The target is the large polyvalent protein associated domain-containing protein from Alistipes.

Target sequence, possibly a single domain of the protein: MSYSVSPELYRETAVRLADALDGGGYFSGSVRFAFGGMECRLTASVIVCRRRESLPEGDVDAVADLVPVWWEFHTADGEGEVANDFSFSEMKAYL

Starting minibinder sequence: MKEKLTKKAKEFLKIADELLNEDGEPSEELIAYIEENAKNNSKEEGEEYFRIIVELIKERRQQ

Co-folded model of the target and the binder:
């Protein structure tokens, strides 16, 4: 049985990954969190593409894209790991 | 970093080198290639390709 990833879970994952970025041009690591009784973990190696944006208070390098070289998304309940249908490209819609 | 790479890793390096912009920004073509390639990468393959592309970006930006 496959766990169907909800829009709310995609959004949470996207927020957590974005918060884990450190302003650099790449990220390799994991984000872990609980969601609706599931323990979730995204592990990925991504290239972070940024675009300079000019604001009245100065320039910022906003994240324009995350390019996954590879990734894994794991979900587990109290009985163990559960297969899921996570798609990195679908998660990117919530960035 | 180009030493003793597998055949697939050498191909990845060649494509990345050709499609990486002079400022170290991946082109749209490179992004599409990486994302399509990612669908089939094992963890080991993905980590190797990641090291390759990160090193290439760093080298390009030093120029």
């Amino acid at each position: 049985m496959s766990y169907s990833v909800s829009p709310e879970l995609y959004r949470e994952t996207a927020v957590r990954l974005a918060d884990a970025l450190d302003g650099g041009g790449y990220f390799s690591g994991s984000v872990r969190f609980a969601f609706g009784g599931m323990e979730c973990r995204l592990t990925a190696s991504v290239i972070v593409c940024r675009r300079r944006e000019s604001l009245p208070e100065g320039d910022v390098d906003a994240v324009a894209d995350l390019v996954p070289v590879w990734w894994e998304f794991h979900t587990a309940d109290g009985e163990g790991e559960v297969a899921n249908d996570f798609s990195f490209s679908e998660m990117k819609a919530y960035l | 970093m180009k030493e003793k790479l597998t055949k697939k890793a050498k191909e990845f390096l060649k494509i990345a080198d050709e499609l990486l912009n002079e400022d170290g920004e991946p082109s749209e073509e490179l992004i599409a290639y990486i994302e399509e390639n990612a669908k089939n990468n094992s963890k080991e393959e993905g980590e190797e390709y990641f090291r390759i592309i990160v090193e290439l970006i760093k080298e390009r930006r030093q120029q």

All structures and changes in binding described here come from computation, not from measurement.

The first mutant carries p.Phe50Trp, in the binder's third helix, and it ranks far lower than the starting design. Phe50 lies across the target's strands, against Tyr26, Ser28, Ser45, Val46, Ile47 and Val69. With tryptophan there, the binder cannot be placed on the target with any confidence, so there are no new contacts to interpret. The likely trouble is that an indole is too big for a site that fits a phenyl ring closely. Phe50 stays.

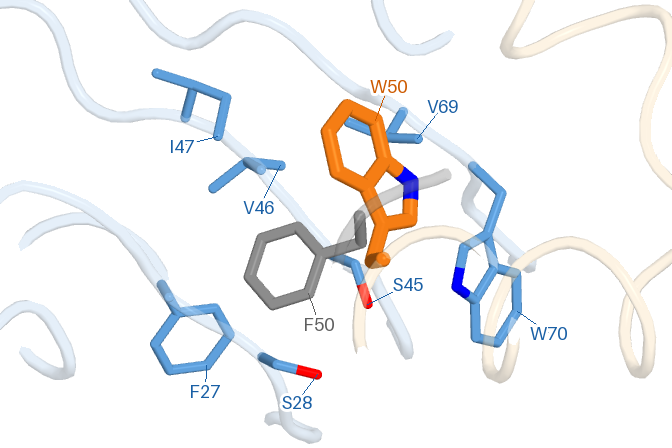
The p.Phe50Trp mutant laid onto the starting pose near target Ser28, Ser45, Val46, Ile47 and Val69, with the old side chain gray, the new one orange and target residues blue. Here and below, any dashes link polar atoms that lie close in one sampled model; the discussion ignores those that don't recur across predictions.

Farther along the same helix, p.Lys58Ala is predicted to boost binding. The lysine rests against target Tyr26, whereas the alanine makes no lasting contact with the target. Losing a contact does not itself explain a gain, though alanine favors a helix and may spare the cost of holding a long, charged side chain beside the ring. This mutant becomes the running best.

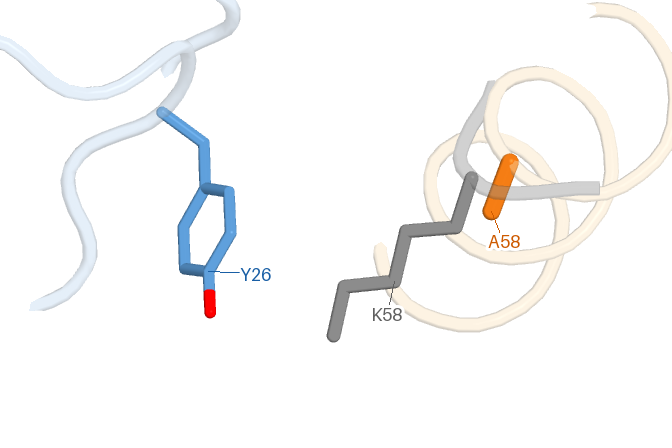
The p.Lys58Ala swap beside target Tyr26.

With p.Ala38Ser, in the second helix, the modelled interaction is essentially unchanged. Alanine and serine both sit against target Val69. There seems to be room for a small hydroxyl but nothing for it to gain, and the running best keeps Ala38.

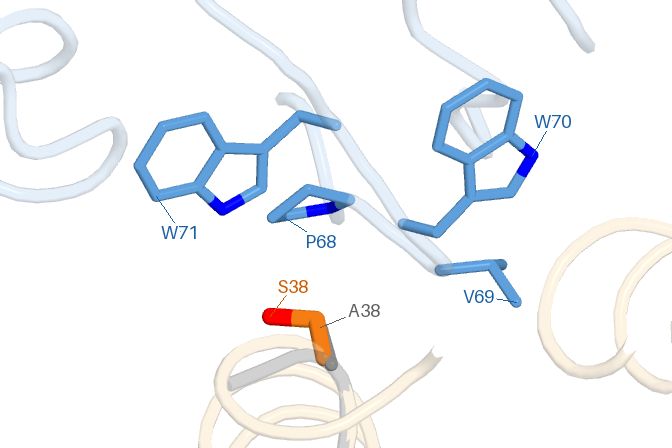
The p.Ala38Ser swap with target Pro68, Val69, Trp70 and Trp71.

Pairing p.Ile31Lys in the second helix with p.Val54Ile in the third gives what is expected to be a stronger binder. Ile31 leans on target Val67, and Lys31 preserves that contact while adding a salt bridge to target Asp65. Lysine suits such a border, since its methylenes can cover a hydrophobic neighbor while its amine reaches a carboxylate. At binder position 54, isoleucine meets target Tyr26 as valine does, with a little more nonpolar surface to offer. Either swap could account for the gain, and both pass into the running best.

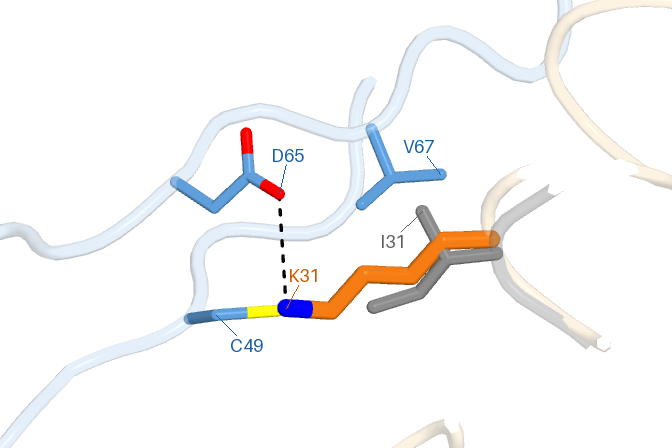
The p.Ile31Lys swap with target Cys49, Asp65 and Val67.

The p.Ser42Thr mutant ranks about level with the running best. This residue is in the loop between the binder's second and third helices, and neither serine nor threonine engages the target steadily. The extra methyl presumably has nothing to act on, and the swap is not kept.

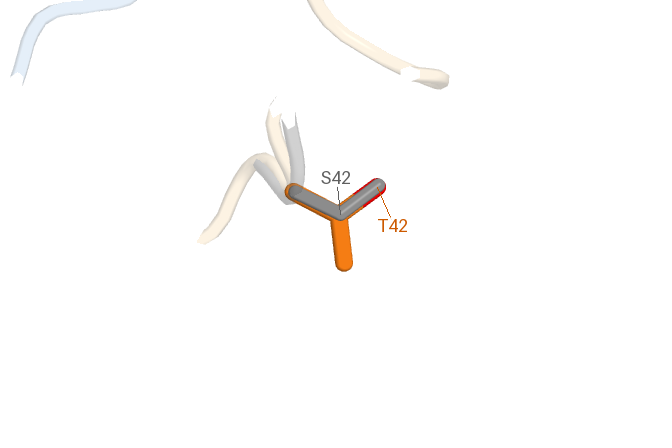
The p.Ser42Thr swap, with no target residue near enough to be drawn.

For p.Ile53Leu, in the third helix, the predicted effect is roughly neutral. Ile53 touches target Ile47, while leucine reaches both Ile47 and Val69, and binder Phe50 picks up a contact with Ile47 as well. The added contacts bring no evident benefit, which suggests that the two isomers cover this hydrophobic patch about equally well. Ile53 is retained.

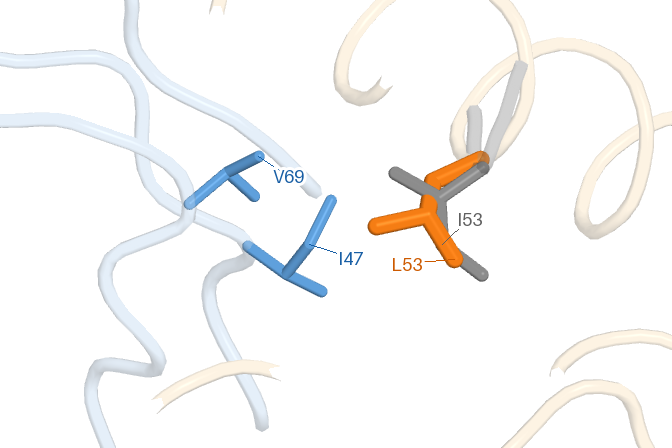
The p.Ile53Leu swap with target Ile47 and Val69.

In the second helix, p.Ile34Lys is predicted to diminish binding sharply. Ile34 nestles against target Val67 and Val69, and the lysine mutant yields no reliable bound arrangement. Unlike the lysine at binder position 31, which finds an aspartate, this one would probably have to bury its charge against valines. The running best is unchanged.

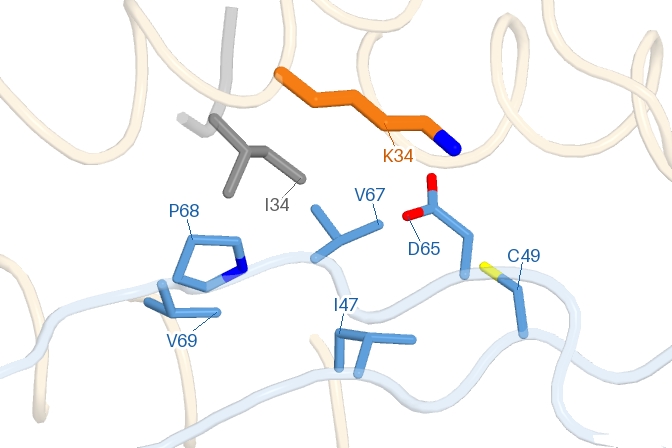
The p.Ile34Lys swap among target Ile47, Asp65, Val67, Pro68 and Val69.

The next mutant combines p.Ala38Val with the reversion p.Ile54Val, and the modelled interaction gets much weaker. Val38 keeps the alanine's contact with target Val69 and extends to Trp70, while binder Asn41 loses its hydrogen bond to the Val69 backbone. Binder residue 54 stays against target Tyr26 in either form. A branched side chain at 38 may wedge the adjoining loop away from the target strand, but the smaller residue at 54 could share the blame. Neither swap is carried forward.

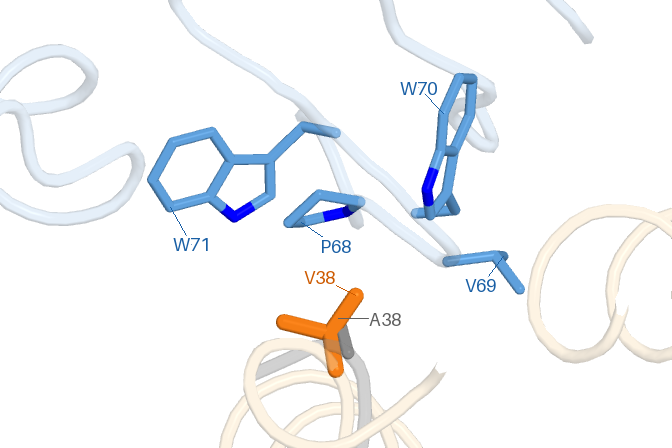
The p.Ala38Val swap with target Pro68, Val69, Trp70 and Trp71.

When p.Ser42Thr returns alongside p.Tyr49Phe, predicted binding hardly moves. Binder residue 42 again has no persistent partner on the target, and the ring at 49, in the third helix, only grazes target Val69 with or without its hydroxyl. Both positions look peripheral, and Ser42 and Tyr49 remain.

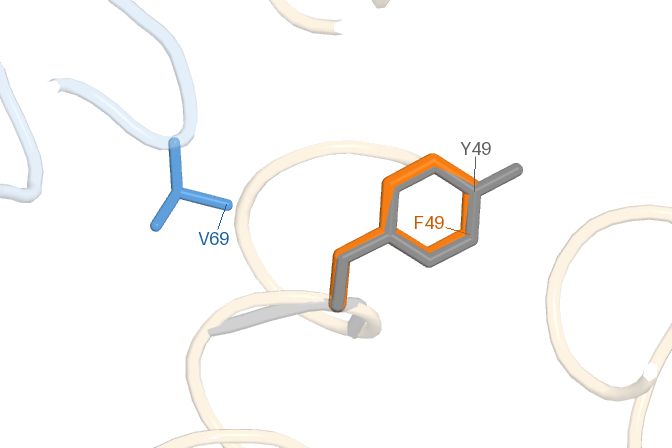
The p.Tyr49Phe swap near target Val69.

A mutant with p.Pro26Leu, in the loop before the second helix, and p.Ile57Arg, in the third helix, ranks higher than the running best. Pro26 sits against target Cys49, whereas Leu26 settles on Ile47 and Val67, joining the hydrophobic patch that the binder's helices already use. Ile57 by now only brushes target Ile47, and the arginine replacing it forms a hydrogen bond to target Tyr26. Leucine offers a longer nonpolar reach, and arginine trades marginal packing for a polar interaction, so either could be helping. Both join the running best.

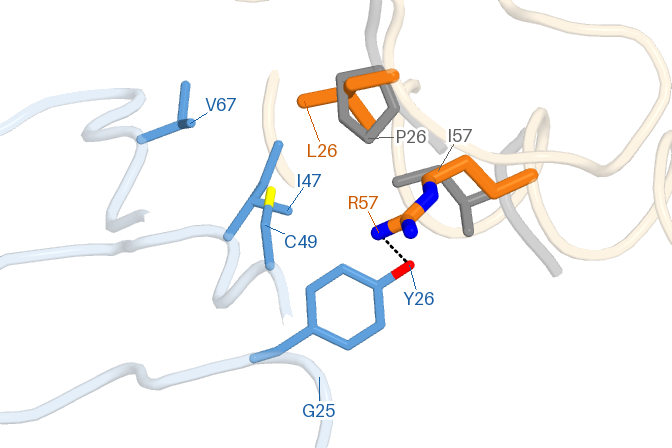
The p.Pro26Leu and p.Ile57Arg swaps with target Gly25, Tyr26, Ile47, Cys49 and Val67.

Together, p.Ile34Gly and p.Glu47Trp have a strongly negative predicted effect. In the running best, Ile34 covers target Val67 and Val69, and Glu47, in the third helix, lies along target Trp70. No trustworthy complex emerges for the mutant. Glycine would strip the cover from the valines and loosen the second helix, which fits the earlier sign that position 34 needs a hydrophobic side chain. A bulky tryptophan at 47 may do harm of its own, and both swaps are dropped.

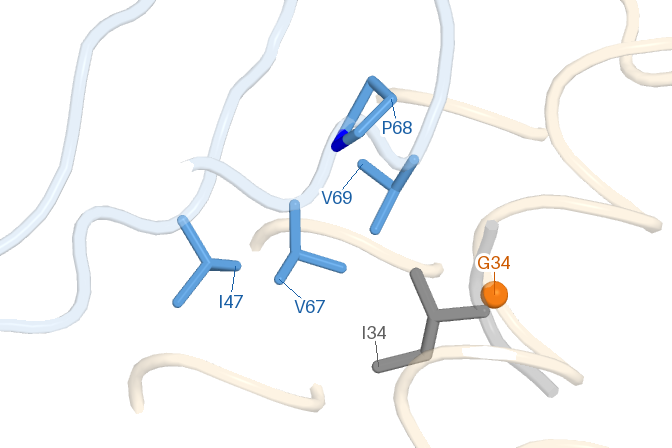
The p.Ile34Gly swap with target Ile47, Val67, Pro68 and Val69.

The mutant bearing p.Glu35Trp and p.Ala38Tyr, both in the second helix, is expected to be a much weaker binder. Glu35 touches target Val67 and Pro68 and forms a salt bridge with Lys92, although it also lies near the like charge of Asp65. Trp35 gives up the salt bridge and spreads over target Pro68, Phe88, Ser89 and Lys92, while Tyr38 meets target Trp71 instead of Val69. Binder Leu26, Lys31 and Phe50 gain contacts too, so the mutant is not short of packing. The lost charge pair, crowding at 38, or both may outweigh it. The pair is discarded.

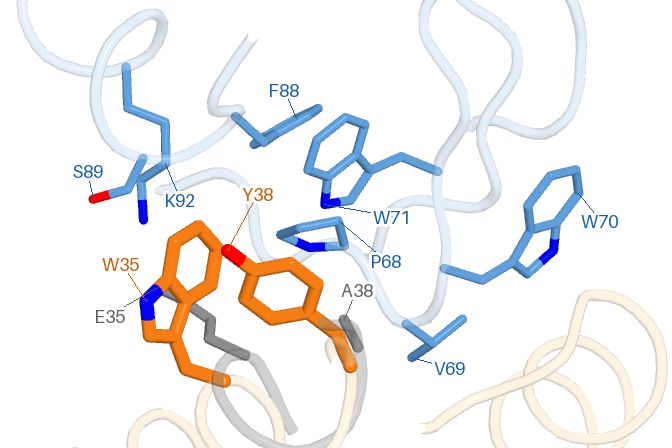
The p.Glu35Trp and p.Ala38Tyr swaps with target Pro68, Val69, Trp71, Phe88, Ser89 and Lys92.

On the same helix, the combination of p.Ile34Phe and p.Ala38Glu ranks far lower. Phe34 holds on to target Val67 and Val69 and adds Ile47. Glu38 gives up the alanine's contact with target Val69, lying against Trp71 and hydrogen bonding to Ser89. Meanwhile binder Glu35 comes off target Pro68, and binder Arg57 gains packing against Tyr26. Two larger side chains plausibly disturb how this helix seats, though their effects cannot be separated. Ile34 and Ala38 stay.

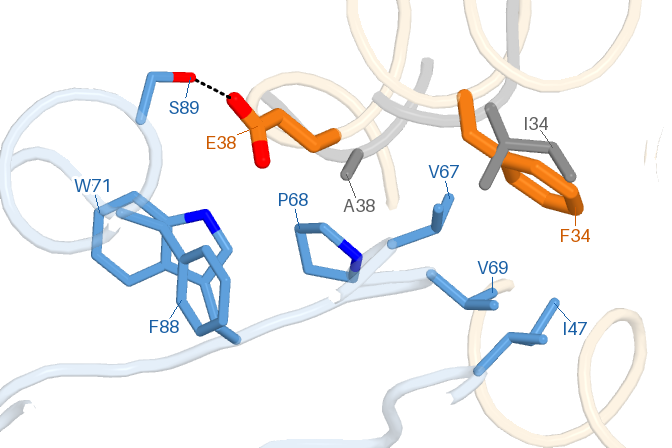
The p.Ile34Phe and p.Ala38Glu swaps with target Ile47, Val67, Val69, Trp71 and Ser89.

Introducing p.Glu22Pro in a binder loop and p.Gly46Ala in the third helix is predicted to diminish binding greatly. Residue 22 has no regular contact with the target before or after. Gly46 just skims target Val69 and Trp70, and the alanine's methyl presses on both. Binder Glu47 then loses Trp70, although Phe50 and Arg57 gain packing on target Ile47 and Tyr26, respectively. The helix may need glycine to approach this closely, but proline could also be distorting the loop, so the cause stays open. Neither swap is adopted.

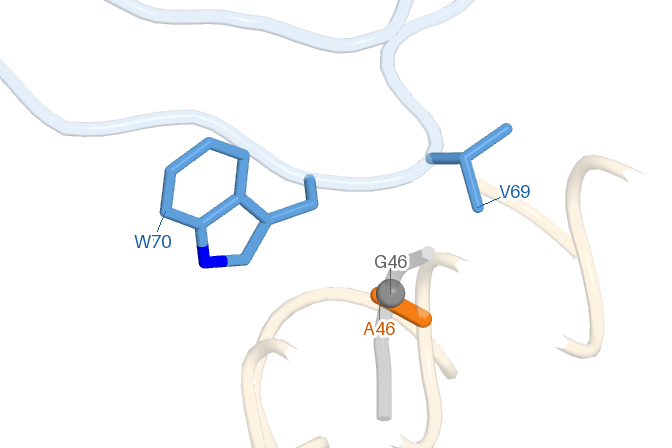
The p.Gly46Ala swap with target Val69 and Trp70.

With p.Phe50His alone, the modelled interaction becomes far weaker. In the running best, the phenyl ring spans target Tyr26, Ser28, Ser45, Val46 and Val69. Histidine keeps the packing only at Ser45 and Val69, and makes a hydrogen bond to the Val46 backbone. That bond apparently cannot repay the lost nonpolar contact and the cost of taking a polar ring out of water. Phe50 is kept.

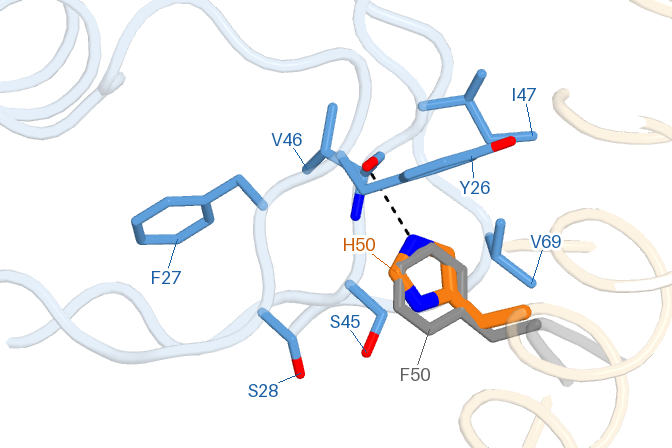
The p.Phe50His swap among target Tyr26, Ser28, Ser45, Val46 and Val69.

The predicted effect of p.Lys31Arg with p.Phe50Trp is large and negative. Arg31 preserves the salt bridge to target Asp65 and the contact with Val67, and also lies against the aspartate. Trp50, this time in an interpretable complex, retains the phenylalanine's partners, adds target Phe27 and hydrogen bonds to the Val46 backbone. Elsewhere, binder Leu26 slips off target Val67, and binder Glu35 is no longer close to Asp65. These contacts do little to explain so large a drop. Since p.Phe50Trp also ranks far lower on its own, an ill-fitting indole is the likelier cause. Both swaps are left behind.

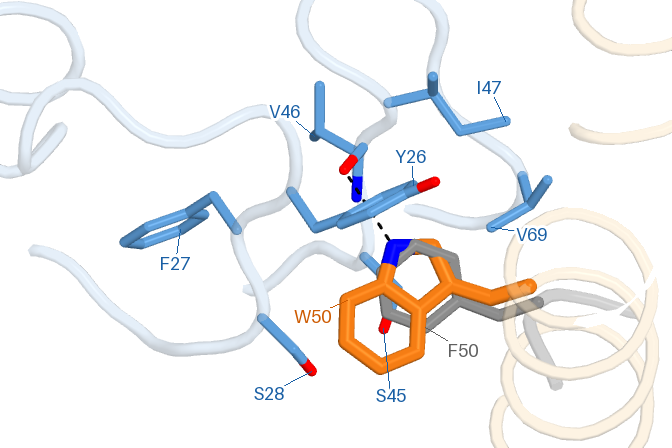
The p.Phe50Trp swap among target Tyr26, Phe27, Ser28, Ser45, Val46 and Val69.

The single swap p.Gly46Trp is expected to make a far weaker binder. Where glycine scarcely reaches target Val69 and Trp70, tryptophan lies against both. Binder Phe50 gains target Ile47, and Arg57 finds hydrogen bonds to the target backbone at Gly25 and Val48. On the binder's second helix, however, Ile34 loses target Val69 and Glu35 loses Pro68, while also moving away from Asp65. Bulk at 46 seems to shift the whole binder on the target, a crowding effect that would also fit the alanine mutant. Gly46 remains.

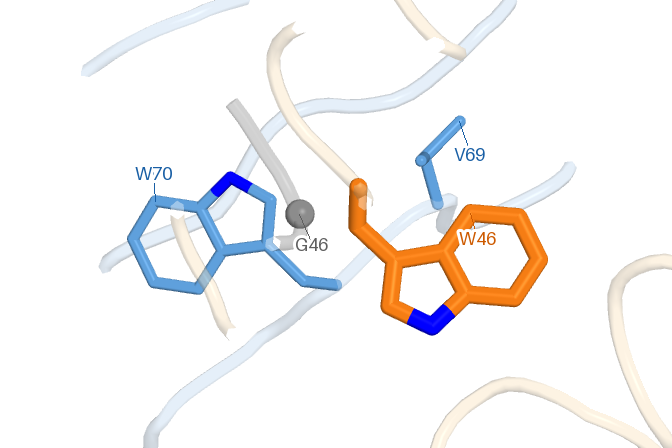
The p.Gly46Trp swap with target Val69 and Trp70.

The p.Ala38Asp mutant ranks lower than the running best. Aspartate abandons the alanine's contact with target Val69 for Pro68 and Trp71, hydrogen bonding to the latter. Binder Lys39, Tyr49 and Phe50 gain contacts with target Trp71, Val69 and Ile47, respectively. The drop despite these additions suggests that a larger, charged group is costly in this tight, mostly nonpolar spot, in keeping with serine being tolerated there. The running best retains its alanine.

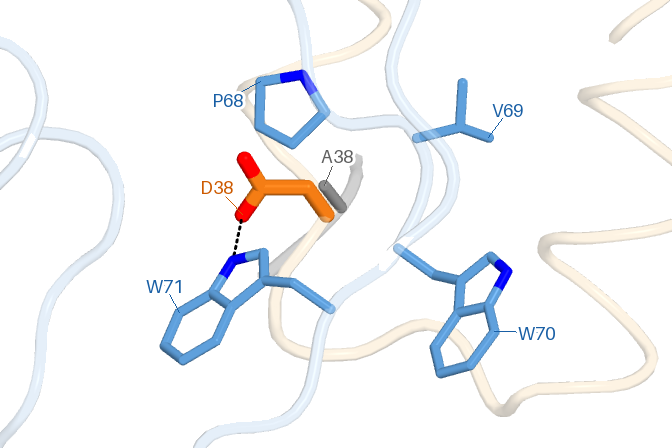
The p.Ala38Asp swap with target Pro68, Val69, Trp70 and Trp71.

Back in the third helix, p.Phe50Asn is predicted to diminish binding severely. Asparagine reaches only target Ser45 and Val69, giving up Tyr26, Ser28 and Val46. The disturbance spreads: binder Glu47 loses target Trp70, and Arg57 exchanges its hydrogen bond to target Tyr26 for one to the Val48 backbone. New contacts from binder Leu26 to target Cys49 and from binder Tyr49 to Val69 do not make up the difference. Like histidine, a small polar amide probably leaves the site underfilled, and the swap is not taken up.

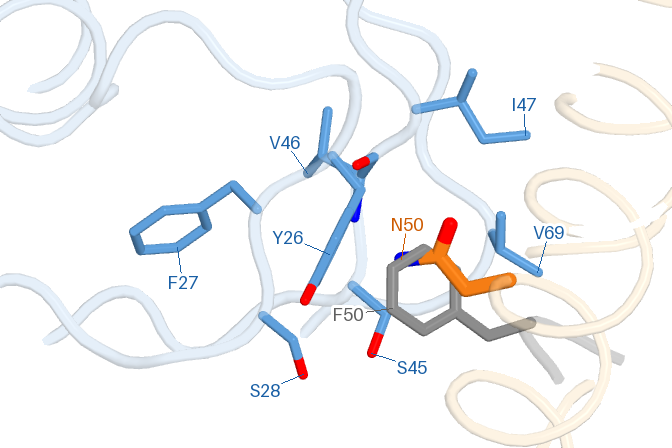
The p.Phe50Asn swap among target Tyr26, Ser28, Ser45, Val46 and Val69.

The best design overall carries p.Pro26Leu, p.Ile31Lys, p.Val54Ile, p.Ile57Arg and p.Lys58Ala. It ranks far higher than the starting design, and its interface is predicted with confidence.

Final sequence: MKEKLTKKAKEFLKIADELLNEDGELSEELKAYIEENAKNNSKEEGEEYFRIIIELRAERRQQ

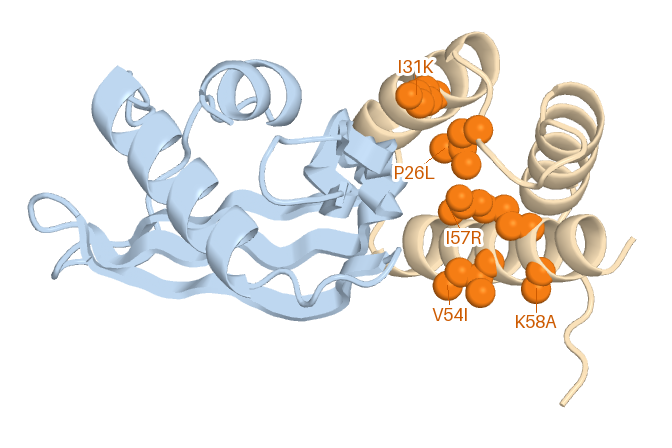
The whole final complex, with the target pale blue, the binder pale orange and the side chains that differ from the start as orange spheres.

The predictions favor a binder that covers the target's strands at Tyr26, Ile47, Val67 and Val69 with closely fitted hydrophobic side chains. At the center is phenylalanine at binder position 50, where larger and more polar replacements alike rank far lower. Isoleucine is preferred at 34, over the target's valines, and either isoleucine or leucine serves at 53. Where the binder comes close to target Val69 and Trp70, small residues are favored: alanine or serine at 38 and glycine at 46, with Asn41 hydrogen bonding to the target backbone and Lys43 and Glu47 lying on Trp70.

Around that core, the predictions favor long polar side chains with a partner in reach: binder Lys31 with target Asp65, Glu35 with target Lys92, and Arg57 with target Tyr26. Binder Leu26 and Ile54 extend the nonpolar cover. The evidence for all of these comes from paired swaps, whereas the preference for alanine over lysine at 58 stands on its own. The changes to avoid are a charge at 34 or 38, added bulk at 38 or 46, and a side chain of different size or polarity at 50, even when the model shows new contacts in return.